Side-chain changes in a minibinder against a phage tail assembly protein

The target was a phage tail assembly protein.

Target sequence: MSEVKNEAVEQAAVQAEESKMKLSKVYDFEGAKVSEIDFSGLENLTANDMIKANKVLNTSGNVTVLPETNLEYTLVIAASATDYPIEFYKQLAPRDAIKVKNRVTSFFFGEE

Starting binder sequence: SKEENKELLKEVLRLIKQLDPETQKLFKQALIELMQDMAANGGDEEAYEKFYRIYLKAIRARAKEMIAQQ

Predicted complex (target, then binder):
Amino acid sequence: MSEVKNEAVEQAAVQAEESKMKLSKVYDFEGAKVSEIDFSGLENLTANDMIKANKVLNTSGNVTVLPETNLEYTLVIAASATDYPIEFYKQLAPRDAIKVKNRVTSFFFGEE
Amino acid sequence: SKEENKELLKEVLRLIKQLDPETQKLFKQALIELMQDMAANGGDEEAYEKFYRIYLKAIRARAKEMIAQQ
Repeated sequence: MSEVKNEAVEQAAVQAEESKMKLSKVYDFEGAKVSEIDFSGLENLTANDMIKANKVLNTSGNVTVLPETNLEYTLVIAASATDYPIEFYKQLAPRDAIKVKNRVTSFFFGEE
Repeated sequence: SKEENKELLKEVLRLIKQLDPETQKLFKQALIELMQDMAANGGDEEAYEKFYRIYLKAIRARAKEMIAQQ
């Protein structure tokens, strides 16, 4: 009983750590220093969030067979899943923007 | 492994050829974007190989789905 409860607490702590993604540098956004992003909100993503991201992609004129691997789509998803707006994600250095893309894509496909 | 990814890419290319030319073009664009993103990453070889495999599996799954819809 206590071992199961301890494992659940430890697993929740591991999940919380895995939900956080470190950035390659510290960003200044709206007066705050940002060096990591908490993606735990991806678990609460809805179909409506995906529809909105698709509309953004369509407005940009991007045609793709896999929106979930597209940079703009995944940055919009990231904005929907976190407390940061799309303007923050669009200002990321290329390496960090790709990290966000890869993190979101991995959530959708969740495979090795 | 690099060998497993090479076989996966071959399978992906074989699947894509079963689709209409316009759809093949879109899949080829997705593959090109994957290669460009990975080259621009400039990062960890191990992380690169992991994400490459995830993306190839995603492309394969989408191609199979579209073939089934023909």

All structures and outcomes described here were predicted by a model, and none was measured in an experiment.

1. The first variant changed binder leucine 26 to valine and aspartate 37 to tyrosine, both in helix 2. Their original contacts were unknown because the starting binder could not be placed reliably on the target. Computed binding went down. The variant's placement was also uncertain, leaving no structural explanation, and the starting binder remained the parent sequence.

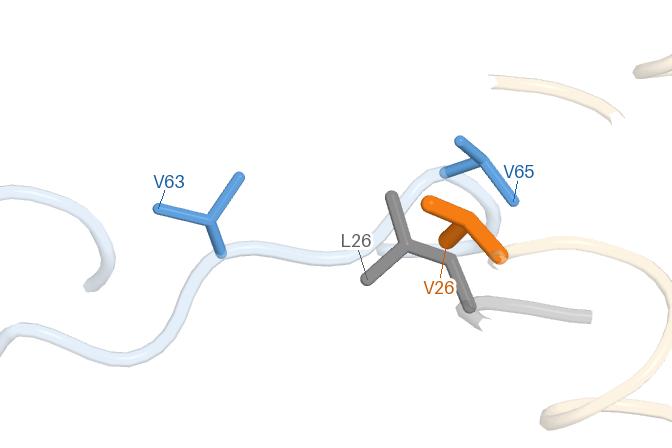
Leucine 26 (gray) to valine (orange), with target Val63 and Val65 in blue. Each close-up shows one of several predicted models, with close polar atoms joined by dashes; a bond that most other predictions lack is treated as absent in the text.

2. Alanine 30 to leucine in helix 2 was combined with phenylalanine 51 to leucine, tyrosine 55 to glutamate and isoleucine 59 to leucine in helix 3, again without known contacts. Predicted affinity stayed about the same. No dependable binding mode emerged, and the changes were dropped.

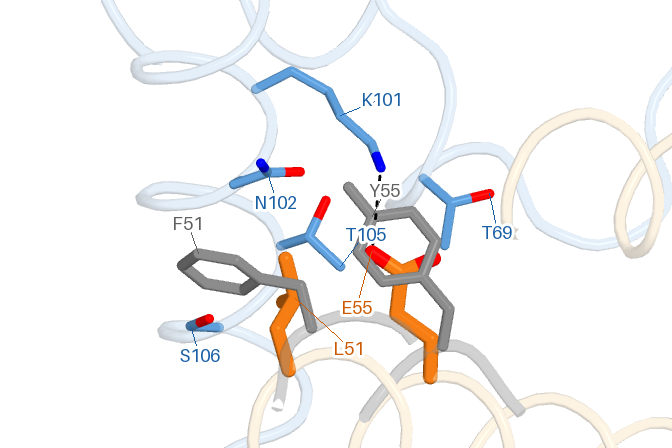
Tyrosine 55 to glutamate and phenylalanine 51 to leucine, with target Thr69, Lys101, Asn102, Thr105 and Ser106.

3. Alanine 40 in helix 2, whose partners were likewise unknown, was changed to isoleucine. The modelled interface improved. The binder now took a defined position, with Ile40 resting against target Arg95 and Ile98. The larger, branched side chain probably supplied a hydrophobic anchor that a methyl group could not. This variant became the parent sequence.

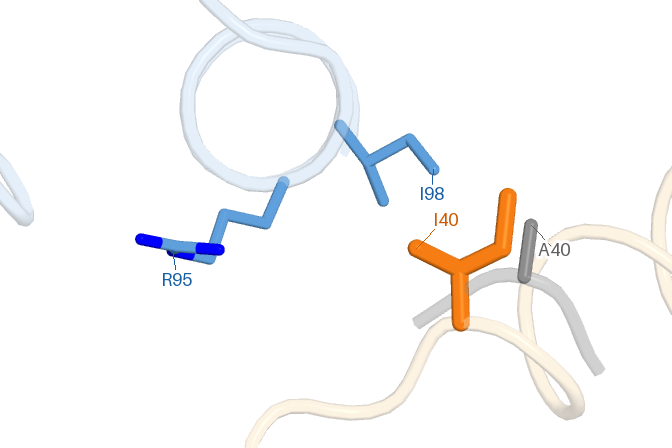
Alanine 40 to isoleucine, with target Arg95 and Ile98.

4. Tyrosine 55 to valine replaced a helix 3 residue that lay against target Thr69 and Thr105 and hydrogen-bonded to Lys101, Asn102 and Thr105. Predicted affinity fell sharply. The binder no longer had a reliable placement, suggesting that it depended on the tyrosine's contacts at this stage. The parent sequence was retained.

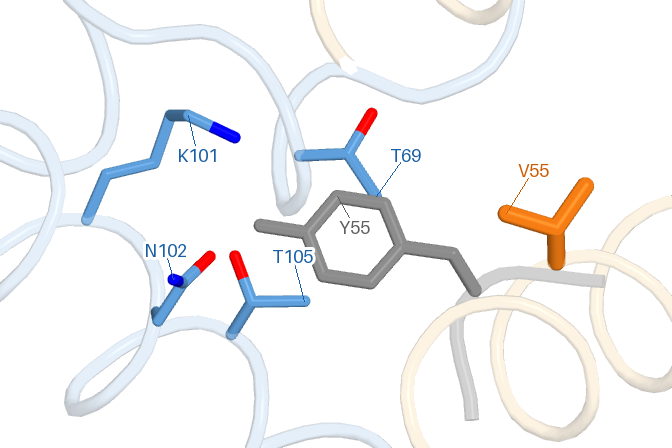
Tyrosine 55 to valine, laid onto the earlier design's pose, with target Thr69, Lys101, Asn102 and Thr105.

5. Tyrosine 55 to valine was next paired with alanine 30 to glutamine, where the alanine had no lasting target contact. Computed binding went up, and both changes were kept. Binder Gln30 hydrogen-bonded to target Thr64 and Thr69 and packed against Val65. Binder Val55 only grazed target Thr69 and Thr105, while binder Phe51 gained contact with Thr105. Since the valine alone had been damaging, the glutamine made the difference, probably by providing an alternative polar anchor.

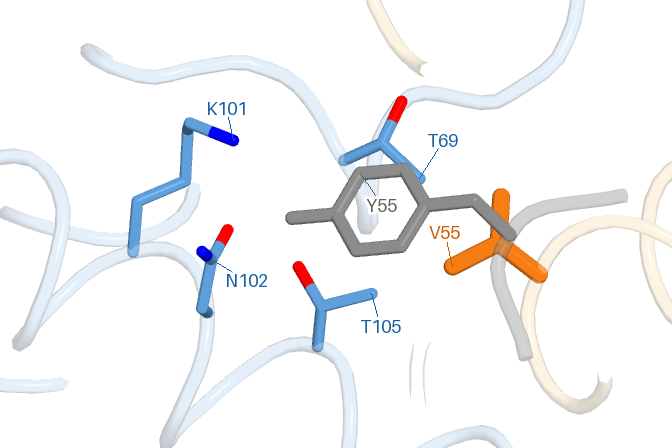
Tyrosine 55 to valine, with target Thr69, Lys101, Asn102 and Thr105.

6. Phenylalanine 27 to valine in helix 2 and alanine 58 to leucine in helix 3 altered residues touching target Val65 and Phe109, respectively. The result was expected to be a much weaker binder and was discarded. Its position became uncertain. Lost aromatic packing or crowding at position 58 could have been responsible.

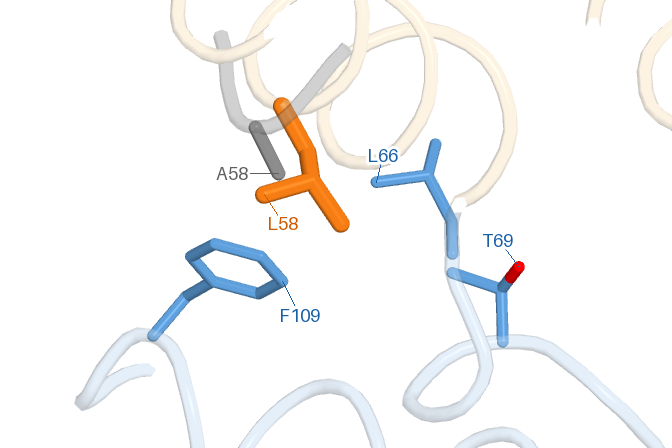
Alanine 58 to leucine, with target Leu66, Thr69 and Phe109.

7. Methionine 35 to lysine, at a helix 2 site without steady contacts, accompanied phenylalanine 51 to methionine, where the ring had met target Asn102 and Thr105. Predicted affinity rose, and both were carried forward. Binder Met51 kept those partners and Lys35 found none, while binder Ile40 gained packing with target Pro94 and binder Val55 with target Thr69. A flexible methionine may have let the helices settle, although neither change was tested alone.

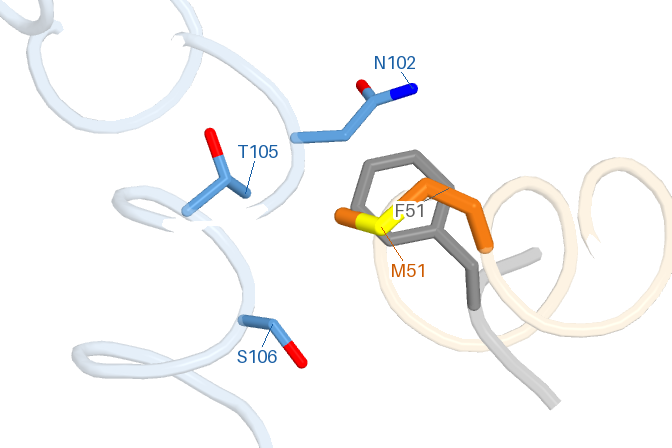
Phenylalanine 51 to methionine, with target Asn102, Thr105 and Ser106.

8. Alanine 39 to glutamate and asparagine 41 to alanine lay at the end of helix 2. Of the old residues, only Asn41 engaged the target, through a backbone hydrogen bond to Arg95. The pair was predicted to be advantageous and entered the parent sequence. Binder Ala41 packed against target Ile98 instead, Glu39 had no stable partner, and binder Val55 lost its packing with target Thr69. Extra nonpolar contact may have helped, but the credit could not be divided.

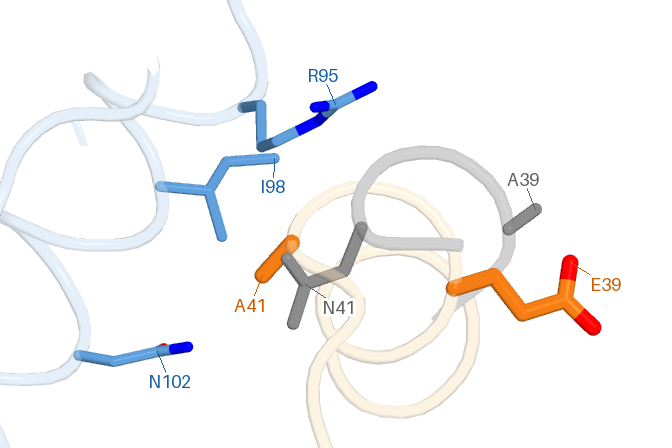
Asparagine 41 to alanine and alanine 39 to glutamate, with target Arg95, Ile98 and Asn102.

9. Lysine 28 to tyrosine in helix 2 and glutamine 69 to alanine in helix 3 involved binder residues with no persistent target contact. Computed binding was essentially unchanged. Neither replacement engaged the target, and the parent sequence stood.

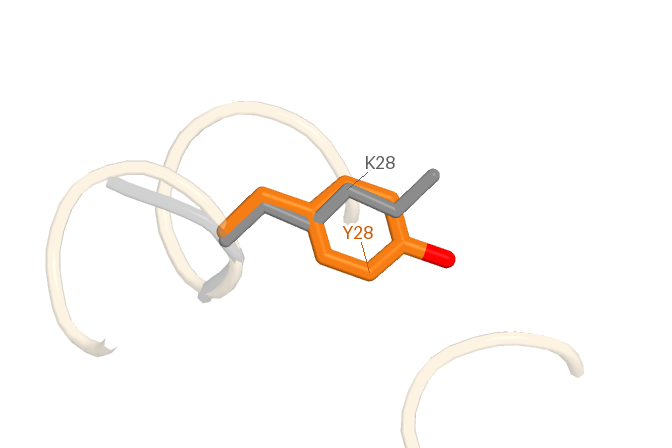
Lysine 28 to tyrosine, with no target residue close enough to draw.

10. Glutamate 7 to alanine in helix 1 joined threonine 23 to isoleucine and lysine 28 to tyrosine in helix 2, all outside the contact surface. The changes were predicted to be tolerated, without clear gain. The new side chains also stayed off the target and were not adopted.

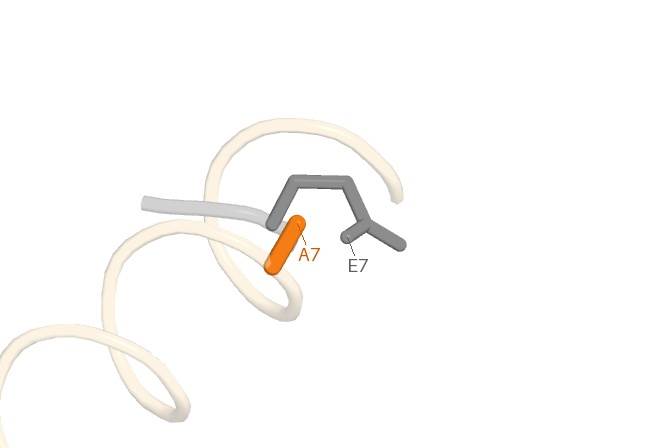
Glutamate 7 to alanine, with no target residue near enough to show.

11. Glycine 42 to asparagine and glycine 43 to glutamate, in the loop after helix 2, came with alanine 61 to aspartate in helix 3. None of the old residues had a steady target partner. The modelled interface improved, and all three were kept. Binder Asn42 and Ala41 made backbone hydrogen bonds to target Arg95, binder Glu43 brushed target Lys99, and Asp61 remained free. Replacing flexible glycines may have steadied the loop, though no change was isolated.

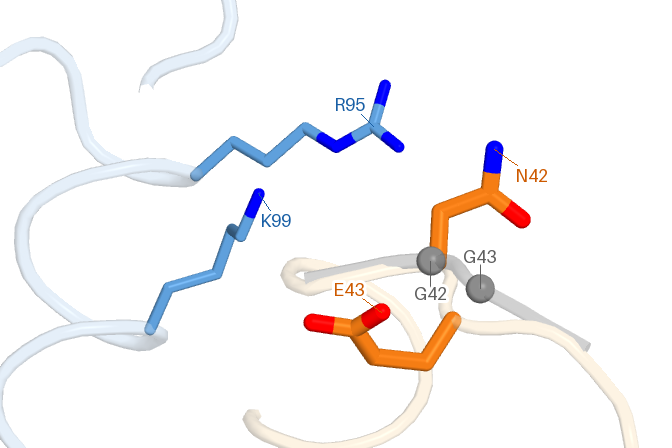
Glycine 42 to asparagine and glycine 43 to glutamate, with target Arg95 and Lys99.

12. Alanine 41 to glycine altered a residue whose backbone bonded to target Arg95, while arginine 53 to alanine altered a noncontacting helix 3 site. Computed binding went down steeply, so neither was retained. Binder Gly41 lacked the hydrogen bond and only skimmed target Arg95, Ile98 and Lys99, and Ala53 had no partner. Glycine may have loosened the helix end, although an indirect cost of removing the arginine remained possible.

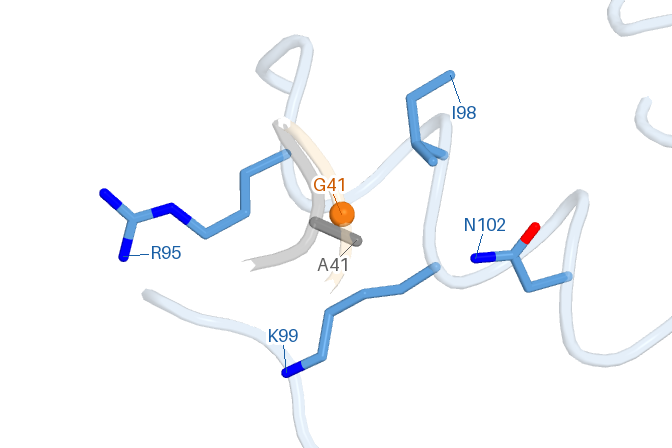
Alanine 41 to glycine, with target Arg95, Ile98, Lys99 and Asn102.

13. Glutamate 3 to lysine reversed a charge in helix 1, away from the interface. Predicted affinity held about level, probably because the lysine did not engage the target either. The parent sequence stayed as it was.

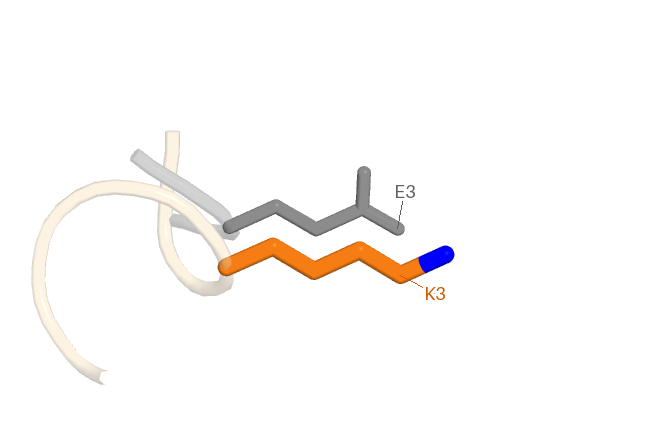
Glutamate 3 to lysine, with no target residue within drawing distance.

14. Phenylalanine 27 to valine was paired with isoleucine 54 to lysine in helix 3. The old residues touched target Val65 and Gly110, respectively. The modelled interface deteriorated greatly, and the variant was dropped. Binder Val27 still met Val65, while Lys54 lay against target Phe109, Glu111 and Glu112 and bonded to the Gly110 backbone. Binder Lys57 gained a salt bridge to target Glu112, but binder Ala41 lost its bond to target Arg95, and binder Arg62 its packing with Val65. The new contacts may have drawn the binder away from more useful ones.

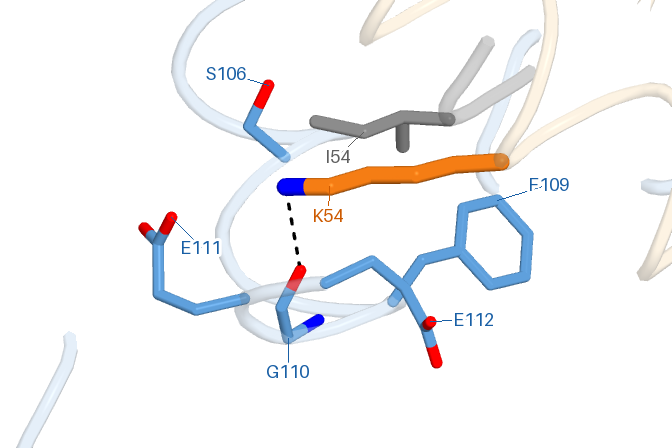
Isoleucine 54 to lysine, with target Ser106, Phe109, Gly110, Glu111 and Glu112.

15. Aspartate 37 to asparagine neutralized a helix 2 residue that packed against target Ile98 and Lys101 and formed a salt bridge with the latter. This was predicted to be damaging and was not kept. Asn37 preserved the packing, but the salt bridge disappeared, as did the bond from binder Ala41 to target Arg95. Because the two side chains are similar in size, the negative charge was probably what mattered.

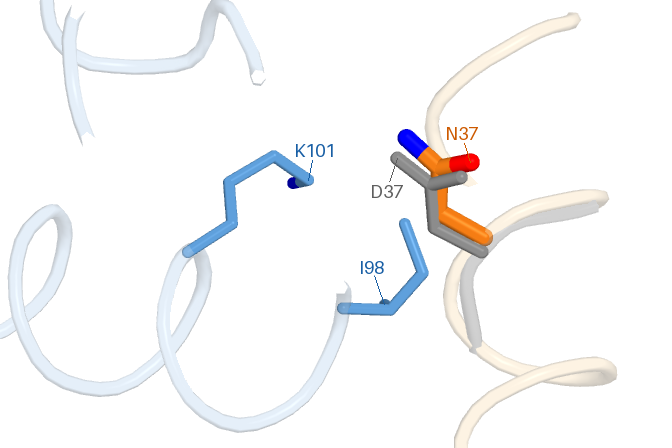
Aspartate 37 to asparagine, with target Ile98 and Lys101.

16. Lysine 28 to tyrosine was combined with aspartate 44 to proline in the loop, and with tyrosine 52 to alanine and lysine 64 to arginine in helix 3. None of these sites held a steady target contact. The variant was expected to be a stronger binder and became the parent sequence. The replacements had no lasting contacts to explain the gain, though proline might have stiffened the loop.

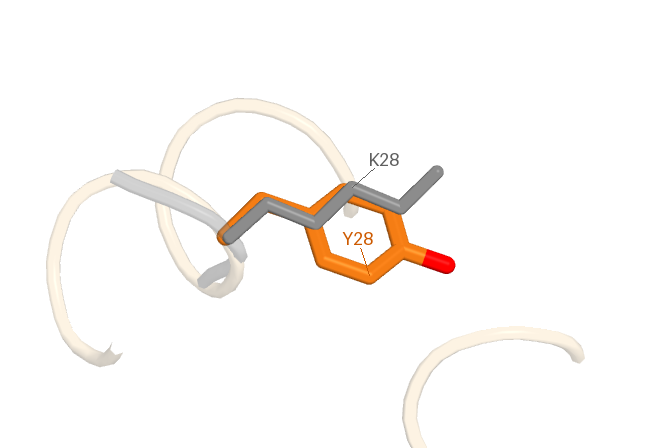
Lysine 28 to tyrosine, with no target residue near enough to include.

17. Glutamine 30 to histidine came with asparagine 42 to glycine. Binder Gln30 had bonded to target Thr64 and Thr69 and packed against Val65, while Asn42 by then only grazed target Arg95. Predicted affinity fell a long way, and both changes were rejected. Binder His30 touched target Leu66 and Thr69 and kept only the Thr69 bond, and Gly42 lost contact. The ring probably could not bridge both threonines, and a looser loop may have added to the cost.

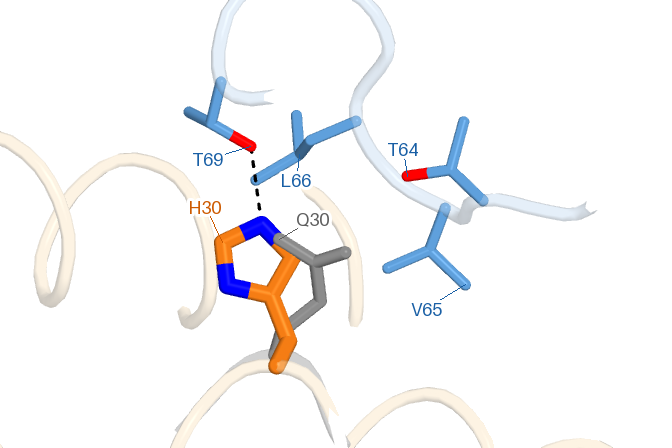
Glutamine 30 to histidine, with target Thr64, Val65, Leu66 and Thr69.

18. Isoleucine 40 to valine was joined by alanine 58 to leucine. Binder Ile40 had rested on target Pro94 and Ile98, and Ala58 on target Leu66 and Phe109. Computed binding went down markedly, and the parent sequence was retained. Val40 reached only Pro94, Leu58 kept the alanine's partners, and binder Met51 lost target Thr105. Shorter reach at position 40, added bulk at 58, or both could have been responsible.

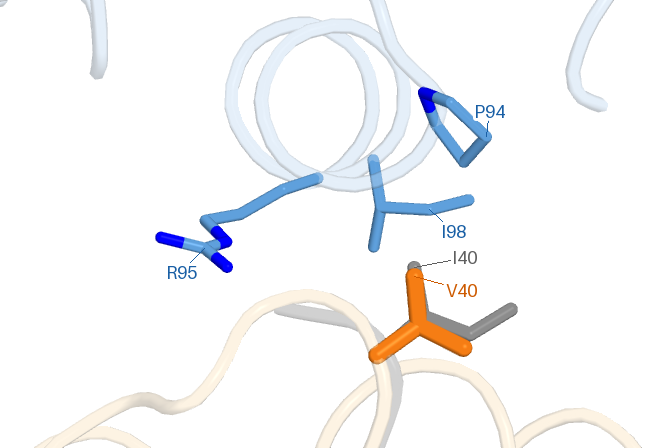
Isoleucine 40 to valine, with target Pro94, Arg95 and Ile98.

Variant 16 was the best overall, with a confidently modelled interface and computed binding far above that of the starting binder.

Final binder sequence: SKEENKELLKEVLRLIKQLDPETQKLFYQQLIELKQDMEIANEPEEAYEKMARIVLKAIRDRAREMIAQQ

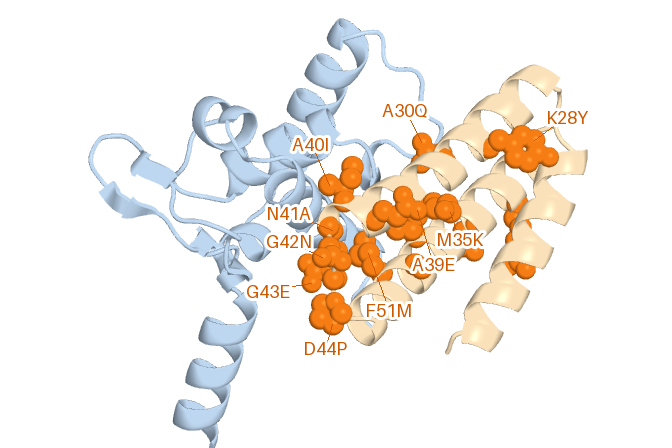
The final complex, with the target pale blue, the binder pale orange and side chains that differ from the start as orange spheres.

The predictions favored a binder that used helices 2 and 3 to combine hydrophobic packing with a few polar anchors. The target loop from Val63 to Leu66 was covered by binder Leu26, Phe27, Ala58, Ile59 and Arg62, with a glutamine at position 30 bridging target Thr64 and Thr69. Target Pro94 and Ile98 suited a bulky, branched isoleucine at binder position 40, beside an alanine at 41 whose backbone bonded to target Arg95. Target Lys101 favored a negative charge at binder position 37 and also paired with binder Glu33. A flexible, nonpolar methionine at 51 fitted against target Asn102 and Thr105.

The predictions argued against neutralizing binder Asp37, or trimming Tyr55 to valine without Gln30 in place. Valine at 27 or 40, histidine at 30, glycine at 41, a return to glycine at 42, lysine at 54 and leucine at 58 also merited caution, although each was tested only alongside another change.